The target is the addiction module toxin RelE from Alphaproteobacteria.

Target sequence: MRVLRPANFDRRAKRAGLEEDDIAELIRALIERPQLGPVIPGTGGARKMRIRLPGRGKSGGARVIYAIVLRATALALLDVYTKADKDNLTPAECKTITKLIRSIETDSEQ

Starting minibinder sequence: MKELEEKVIKEMKEGLLKFLETGDVEEAKKFVDEVFDFGEKTAKKKGLKYTLVLLYYSLIDVIEDVHKDPELEKQAAEKLEVFEELEKEYESQ

Structure prediction before any mutation:
């Protein structure tokens, strides 16, 4: 399975306090079990996963948005944020995520 | 360590089933928290397998989401399937 990590994701992960080891462990877990995170309605199948940050309580961690794009055989890491950044995805963000997933599917048809 | 992880999986699944039966979100979350805390305290080296830590967080999210919007009930069914798959893996080892 390919892992798609756009540069925007890496920058946002660093801002949220995630280290590369955290991201690598998350990737391994999601490849093994893609359905660990619940589906986010209105996103074309994106899922959310909360992970713990050092020095934060159980409720304070980072939220990672990802998708399994079956046609591309890919795990796409779409976004990451903390509660300080936002509570939930906005409708506009959900629409952007949907378009991104469809773009990944279209590119894989080549 | 297999025995500990298997116990944690089964008990977290029981917490989800109890929530679905009673609708008591606070009791279910407390039960799942206690199961997870027991697992972490009993694990001596690296704690529980990372997959189980993620499973705990996603279970809390599902319980809260279904409590706020019962139309999301199929997220709970999907979570039960994940638990059942994990149980089968531990039985087959």
């Amino acid at each position: 399975m390919r892992v798609l990590r756009p540069a925007n994701f890496d920058r946002r992960a660093k801002r949220a306090g995630l280290e590369e080891d955290d991201i690598a462990e998350l990737i391994r877990a999601l490849i093994e079990r893609p359905q660990l995170g619940p589906v986010i309605p209105g996103t074309g199948g994106a899922r959310k996963m909360r992970i713990r940050l050092p020095g934060r309580g159980k409720s304070g961690g980072a939220r990672v948005i990802y998708a399994i794009v079956l046609r591309a055989t890919a795990l796409a890491l779409l976004d990451v944020y903390t509660k300080a950044d936002k509570d939930n995805l906005t409708p506009a963000e959900c629409k952007t995520i949907t378009k991104l997933i469809r773009s990944i599917e279209t590119d894989s048809e080549q | 360590m297999k025995e500990l992880e298997e116990k944690v999986i089964k008990e977290m699944k029981e917490g989800l089933l109890k929530f679905l039966e009673t609708g008591d979100v606070e009791e279910a979350k407390k039960f799942v928290d206690e199961v997870f805390d027991f697992g972490e305290k009993t694990a001596k080296k690296k704690g529980l397998k990372y997959t189980l830590v993620l499973l705990y967080y996603s279970l809390i999210d599902v319980i809260e989401d279904v409590h706020k919007d019962p139309e999301l009930e199929k997220q709970a069914a999907e979570k039960l399937e994940v638990f059942e798959e994990l149980e089968k893996e531990y039985e087959s080892q």

All structures and outcomes here come from computed predictions of the interface, not from laboratory measurements.

## Candidate 1: Q75W

Replacing Q75 in the binder's fourth helix with tryptophan makes the modelled interaction much weaker. In the starting design, which serves as the baseline, this glutamine hydrogen-bonds to the backbone of target V39. With tryptophan, the binder cannot be placed reliably. A large, rigid ring probably cannot reproduce a bond made by a slender, flexible amide.

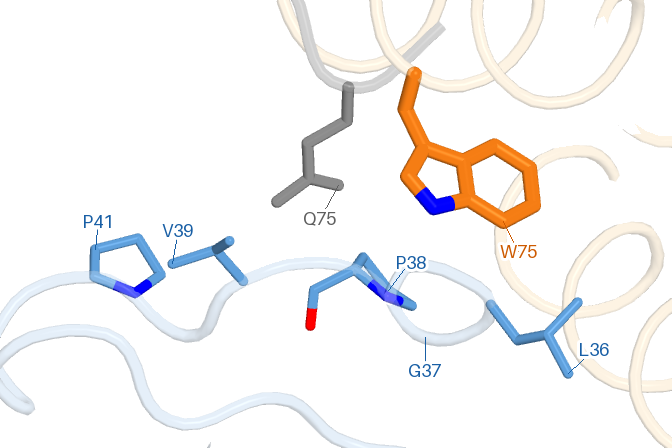
Q75W beside target L36, P38, V39 and P41, with the old side chain in gray, the new one in orange and target residues in blue. Only one of the repeated predictions is pictured each time, with dashes for its possible hydrogen bonds; the text follows the consensus of the predictions, so the two can differ.

## Candidate 2: D37Y

With D37Y in the binder's second helix, the predicted interaction is far weaker than the baseline's. The aspartate forms a salt bridge with K58 in a target loop, whereas the tyrosine variant has no dependable docking arrangement. Tyrosine removes the negative charge and adds bulk, and either change could be responsible.

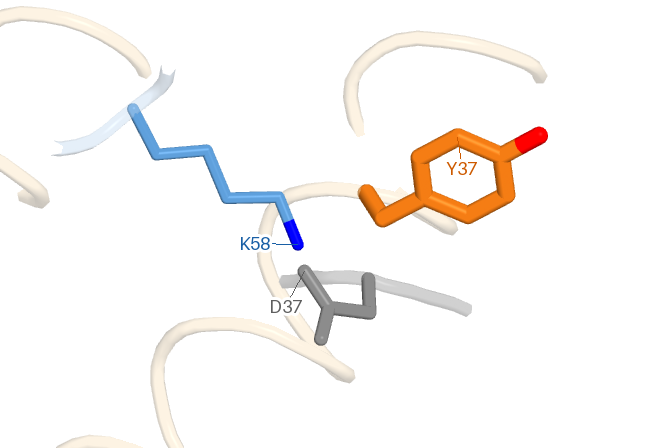
The binder's D37Y replacement next to target K58.

## Candidate 3: S58K

S58K, in the binder's third helix, greatly weakens the modelled interaction. The small serine hydrogen-bonds to the backbone of target L36; with lysine, the binder's position becomes uncertain. The helix seems to lie too close to the target here to accommodate a long, charged side chain. The starting design remains the baseline.

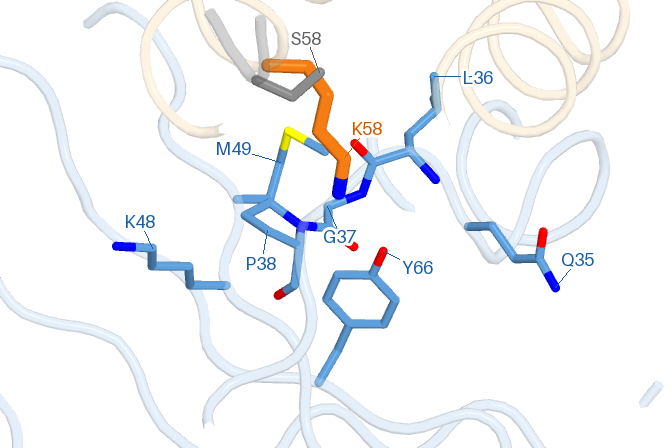
The S58K variant laid onto the earlier design's pose, with target residues including L36, P38, K48 and M49.

## Candidate 4: K79M

The modelled interaction gets stronger when K79 in the binder's fourth helix becomes methionine. Lysine donates a hydrogen bond to the backbone of target L36, while methionine only grazes that residue, so added contact does not explain the gain. Possibly a neutral side chain is easier to shield from water beside a leucine, and that saving outweighs the lost bond. K79M is carried forward into the baseline.

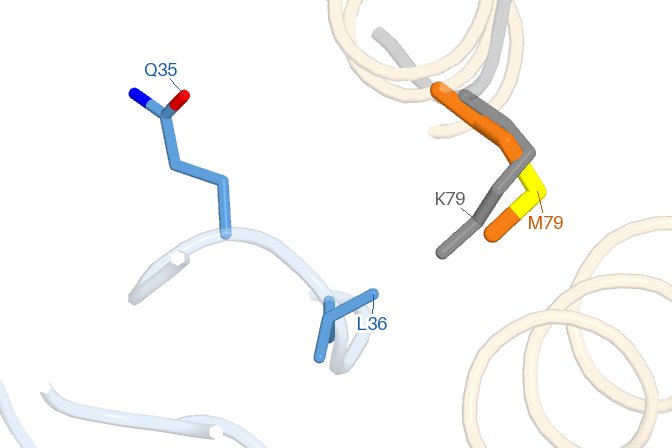
K79M on the binder, shown with target Q35 and L36.

## Candidate 5: Y50G

Changing Y50 in the binder's third helix to glycine leaves a much weaker predicted interaction. In the baseline, the tyrosine rests against E25 on a target helix, which glycine hardly reaches. Losing the ring's broad surface is a likely cause, and glycine may also loosen this part of the binder's helix.

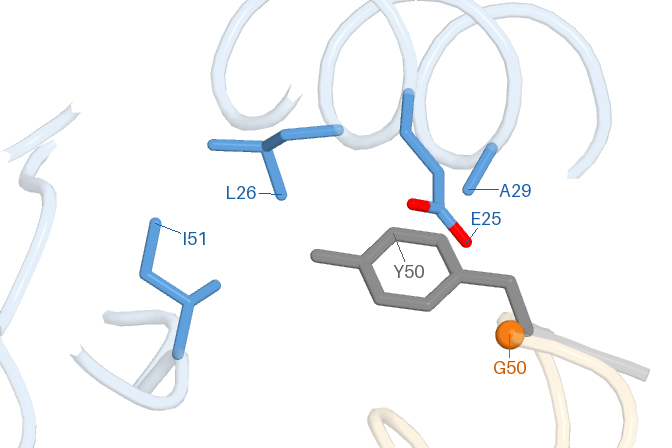
Y50G opposite target E25, L26, A29 and I51.

## Candidate 6: S58G

S58G, in the binder's third helix, strengthens the modelled interaction. The serine's hydrogen bond to the backbone of target L36 gives way to faint contact with target L36, P38 and M49. Its neighbors also adjust. Binder D61 now packs against target P38 and K48, and binder Y57 trades its packing and hydrogen bond with target R52 for a hydrogen bond to the backbone of target K58.

Taken with S58K, this suggests that space matters more here than a hydrogen bond: having no side chain may let the helix settle against the target. The baseline now carries both K79M and S58G.

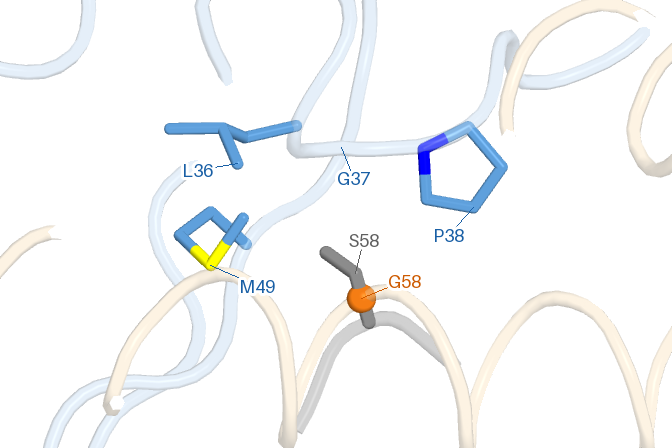
S58G facing target L36, G37, P38 and M49.

## Candidate 7: D61Q

The predicted interaction weakens sharply with D61Q in the binder's third helix. The baseline aspartate lies against target P38 and K48 and forms a salt bridge with target R63. The glutamine variant yields no trustworthy placement. A longer, neutral side chain is plausibly a poor match for this closely fitted, positively charged patch.

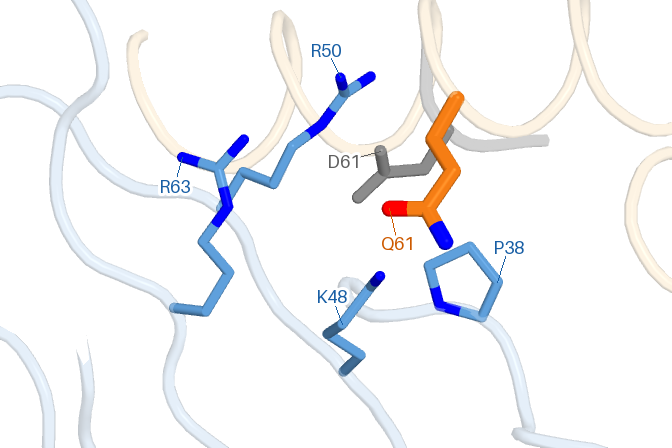
D61Q among target P38, K48, R50 and R63.

## Candidate 8: L72Y

Tyrosine in place of L72, in a binder loop, gives a far weaker modelled interaction. Leucine packs against target P41, but tyrosine finds no lasting partner. Contacts also rearrange farther away: binder D61 leaves target K48 and R63 for R50, binder E64 pairs with R50 too, and binder Y57 moves its hydrogen bond from target K58 to R52. These new polar contacts apparently fail to make up for the losses, including the nonpolar fit of leucine against proline.

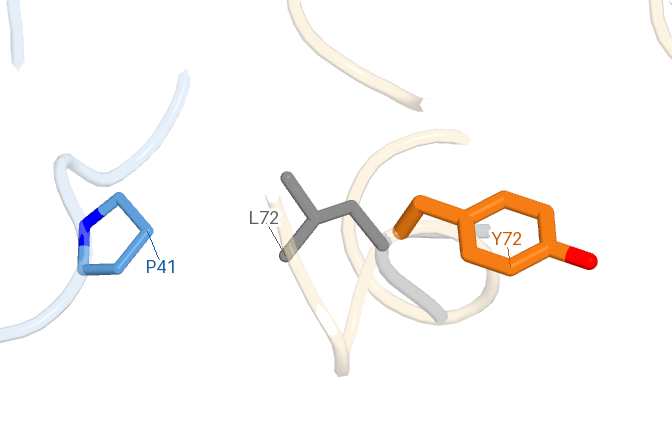
The binder's L72Y replacement with target P41.

## Candidate 9: Y57R

Y57R, in the binder's third helix, makes the computed interaction much weaker. The tyrosine packs against target R50 and K58 and hydrogen-bonds to the backbone of the latter. With arginine, no reliable arrangement emerges. An aromatic ring can lie along the hydrocarbon stems of basic residues, whereas another positive charge would probably be repelled.

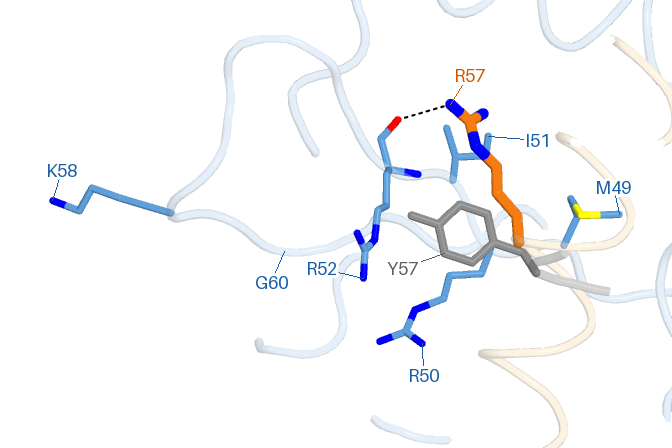
Y57R with target residues including R50, R52, K58 and G60.

## Candidate 10: Q75Y

When binder Q75 becomes tyrosine, the modelled interaction is greatly weakened. The baseline glutamine touches target P38 and hydrogen-bonds to the backbone of target V39; tyrosine keeps no consistent contact. The binder shifts, so that its Y50 loses target A29 and its L54 loses target L26 and L36. As with tryptophan, the inference is that a bulky ring fits this site poorly, with consequences well beyond it.

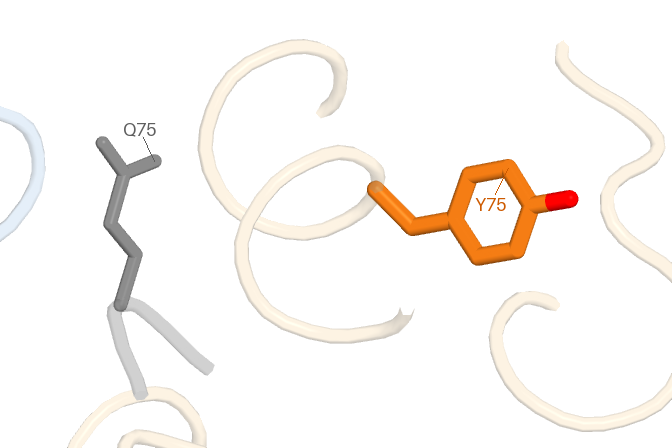
Q75Y with the old binder laid onto the new pose, where no target residue is near enough to draw.

## Candidate 11: E78Y

A much weaker predicted interaction follows from E78Y in the binder's fourth helix. Glutamate packs against target Q35 and forms a salt bridge with target R47. Tyrosine keeps the Q35 contact and adds target L36, but gives up the charge pair.

Elsewhere, binder D61, L72 and Q75 gain contacts with target R50, P38 and Q35, respectively, while D61 loses its packing against target P38 and K48, and binder Y50 loses target A29. The original salt bridge and fit appear to be worth more than the new contacts.

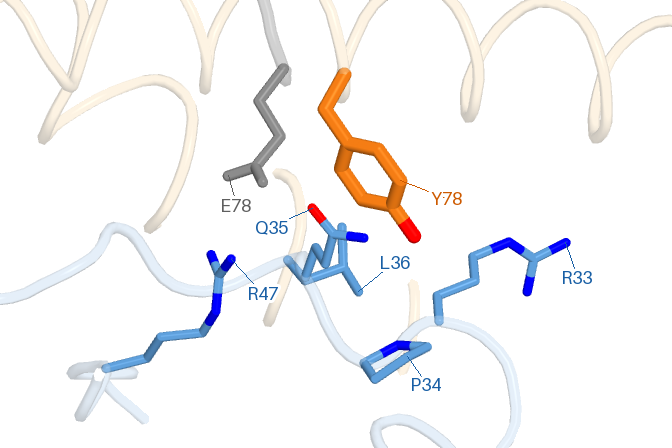
E78Y alongside target R33, Q35, L36 and R47.

## Candidate 12: L54N

Exchanging L54 in the binder's third helix for asparagine severely weakens the modelled interaction. Leucine sits in a hydrophobic patch formed by target L26, L36 and M49, and the asparagine variant cannot be positioned with confidence. An amide would probably have to shed water here without finding hydrogen-bond partners in return.

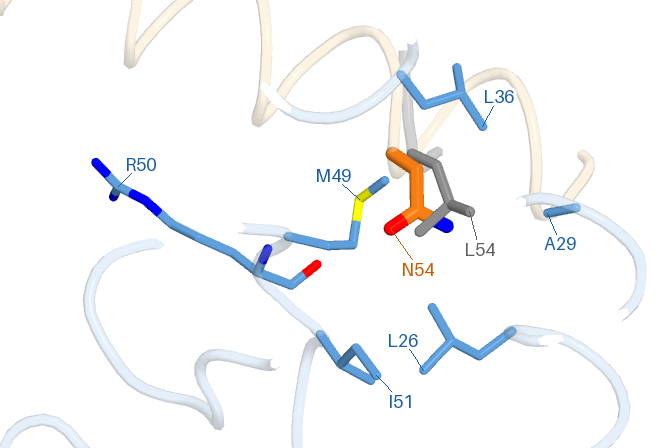
L54N with target residues including L26, L36 and M49.

## Candidate 13: L54A

With alanine replacing binder L54, the predicted interaction is again far weaker than the baseline's. Alanine still touches target M49 but falls short of L26 and L36. Binder L72 also loses target P41, although binder D61 gains a salt bridge with target R50. Together, L54N and L54A suggest that this position needs both nonpolar character and enough volume to span the patch.

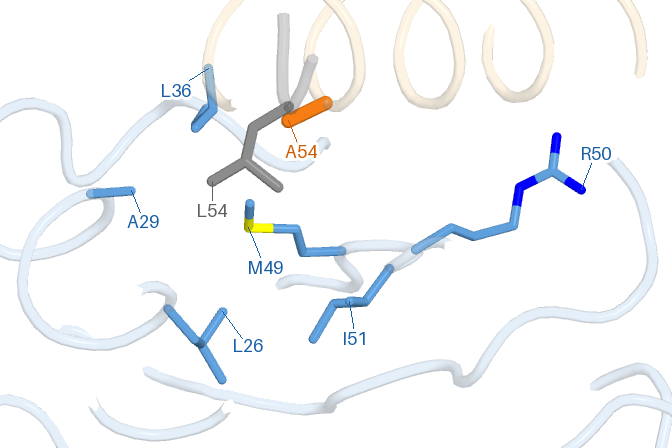
L54A opposite target L26, A29, L36, M49 and I51.

## Candidate 14: D61E

The binder replacement D61E weakens the modelled interaction by a wide margin. Aspartate fits against target P38 and K48 while pairing with target R63, but glutamate leaves the docking unresolved. The charge is unchanged, so charge alone cannot satisfy this site. Glutamate and glutamine are both a methylene group longer than aspartate, which points to reach as their shared problem.

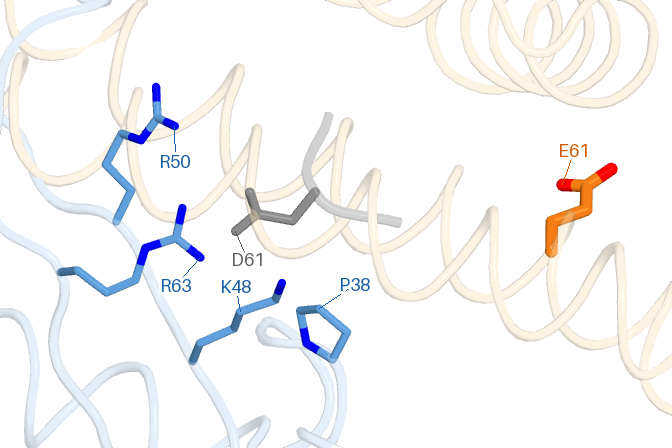
The D61E variant laid onto the earlier design's pose, with target P38, K48, R50 and R63.

## Candidate 15: D37G

Reducing binder D37 to glycine produces a much weaker computed interaction. Glycine has no way to form the aspartate's salt bridge with target K58, and the variant has no well-defined position on the target. Since glycine adds no bulk, crowding cannot be the common explanation for D37G and D37Y. Loss of the charge pair could account for both.

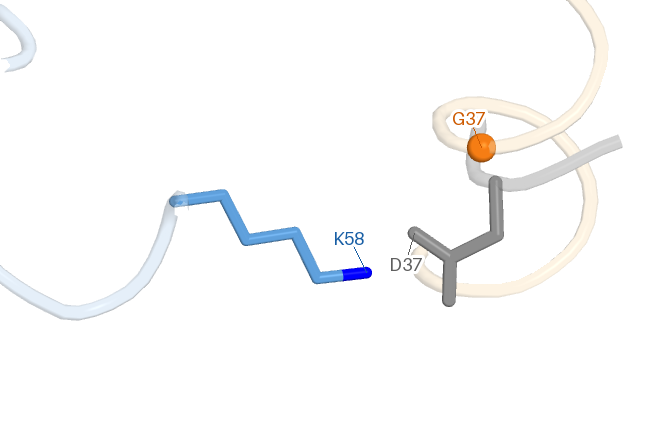
The D37G variant laid onto the earlier design's pose, beside target K58.

## Candidate 16: F36K

The modelled interaction becomes far weaker with F36K in the binder's second helix. Phenylalanine lies against target K58, whereas the new lysine holds no steady contact and the binder adopts a different pose. Much as with Y57R, a ring that supports the target lysine is exchanged for a charge that likely repels it.

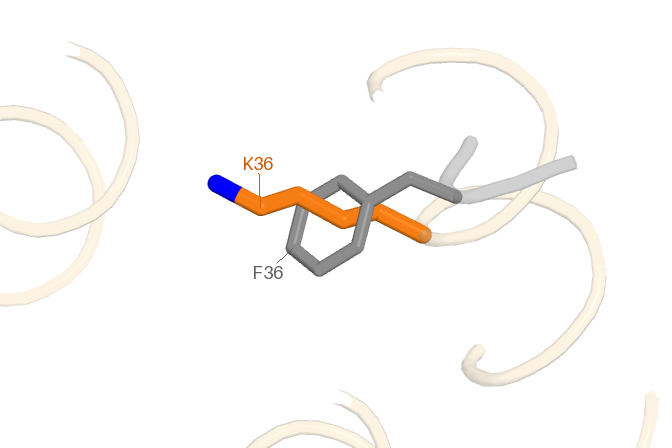
F36K with the old binder laid onto the new pose, and no target residue within drawing distance.

## Candidate 17: D37E

Lengthening binder D37 to glutamate greatly weakens the predicted interaction. In principle glutamate could preserve the salt bridge with target K58, yet the complex is too uncertain to show any contacts. Considered with the tyrosine and glycine variants, this suggests that the site needs a negative charge held at aspartate's particular distance from the helix.

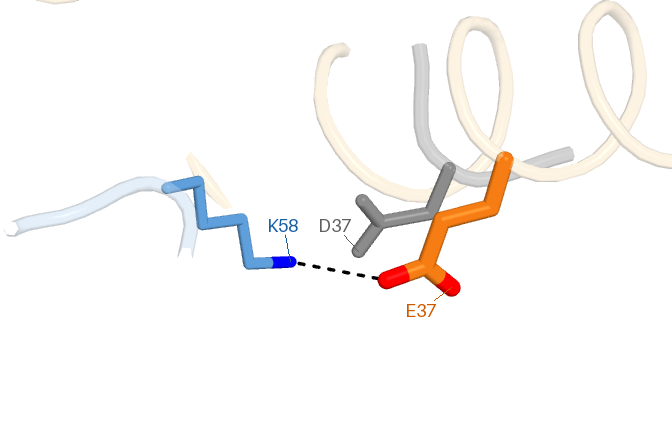
D37E on the binder, shown with target K58.

## Candidate 18: Y56Q

Glutamine in place of Y56, in the binder's third helix, leaves the modelled interaction much weaker. The tyrosine is another ring packed against target K58, and without it the binder has no reliable placement. A flexible amide presumably cannot supply the same broad surface for the lysine to rest on.

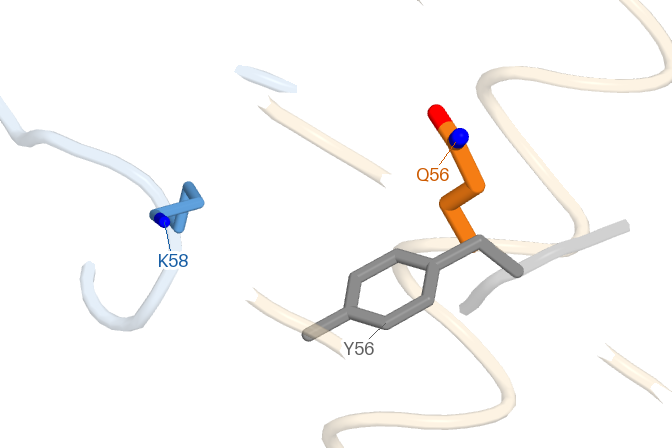
The binder's Y56Q replacement next to target K58.

## What the predictions favor

The best design overall is candidate 6, which carries K79M and S58G. Its interface is predicted with confidence, and its modelled interaction is far stronger than that of the starting design.

Final sequence: MKELEEKVIKEMKEGLLKFLETGDVEEAKKFVDEVFDFGEKTAKKKGLKYTLVLLYYGLIDVIEDVHKDPELEKQAAEMLEVFEELEKEYESQ

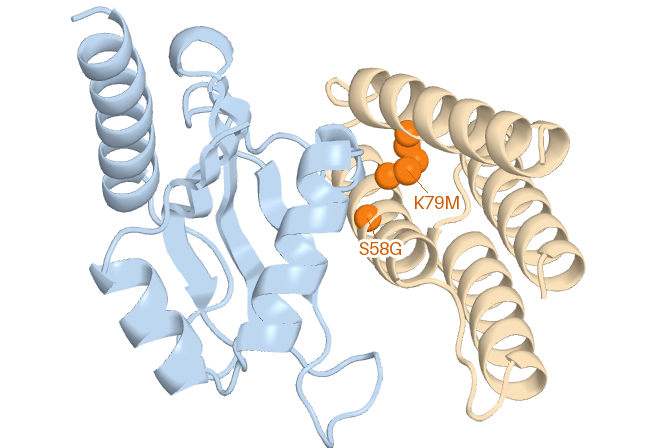
The whole final complex, with the target in pale blue, the binder in pale orange and the replacements S58G and K79M as orange spheres.

The predictions favor a binder that fits its third helix closely to the target. Binder L54 supplies a full-sized hydrophobic side chain for target L26, L36 and M49, and binder Y50 lays a ring against target E25, L26 and A29. Near target L36, glycine is preferred at binder position 58 and methionine at 79, even though each gives up a hydrogen bond.

Around target K58, the favored arrangement is a set of aromatic rings, binder F36, Y56 and Y57, together with the short acid D37. Binder D61 likewise does best as aspartate, pairing with target R63, and E78 supplies the acid for target R47. Along the target loop from P38 to P41, the models prefer a slender hydrogen-bonding glutamine at binder position 75 and leucine at 72. Further salt bridges join binder D33, E40 and D65 to target K58, R52 and K48, respectively, and binder E85 and E89 to target R33, though no candidate tests their importance.

On the binder, the predictions argue against positive charges at 36, 57 and 58, aromatic rings at 72, 75 and 78, loss of the rings at 50 and 56, and a small or polar residue at 54. They also disfavor every tested departure from aspartate at 37 and 61, where even glutamate, with the same charge, gives a much weaker modelled interaction.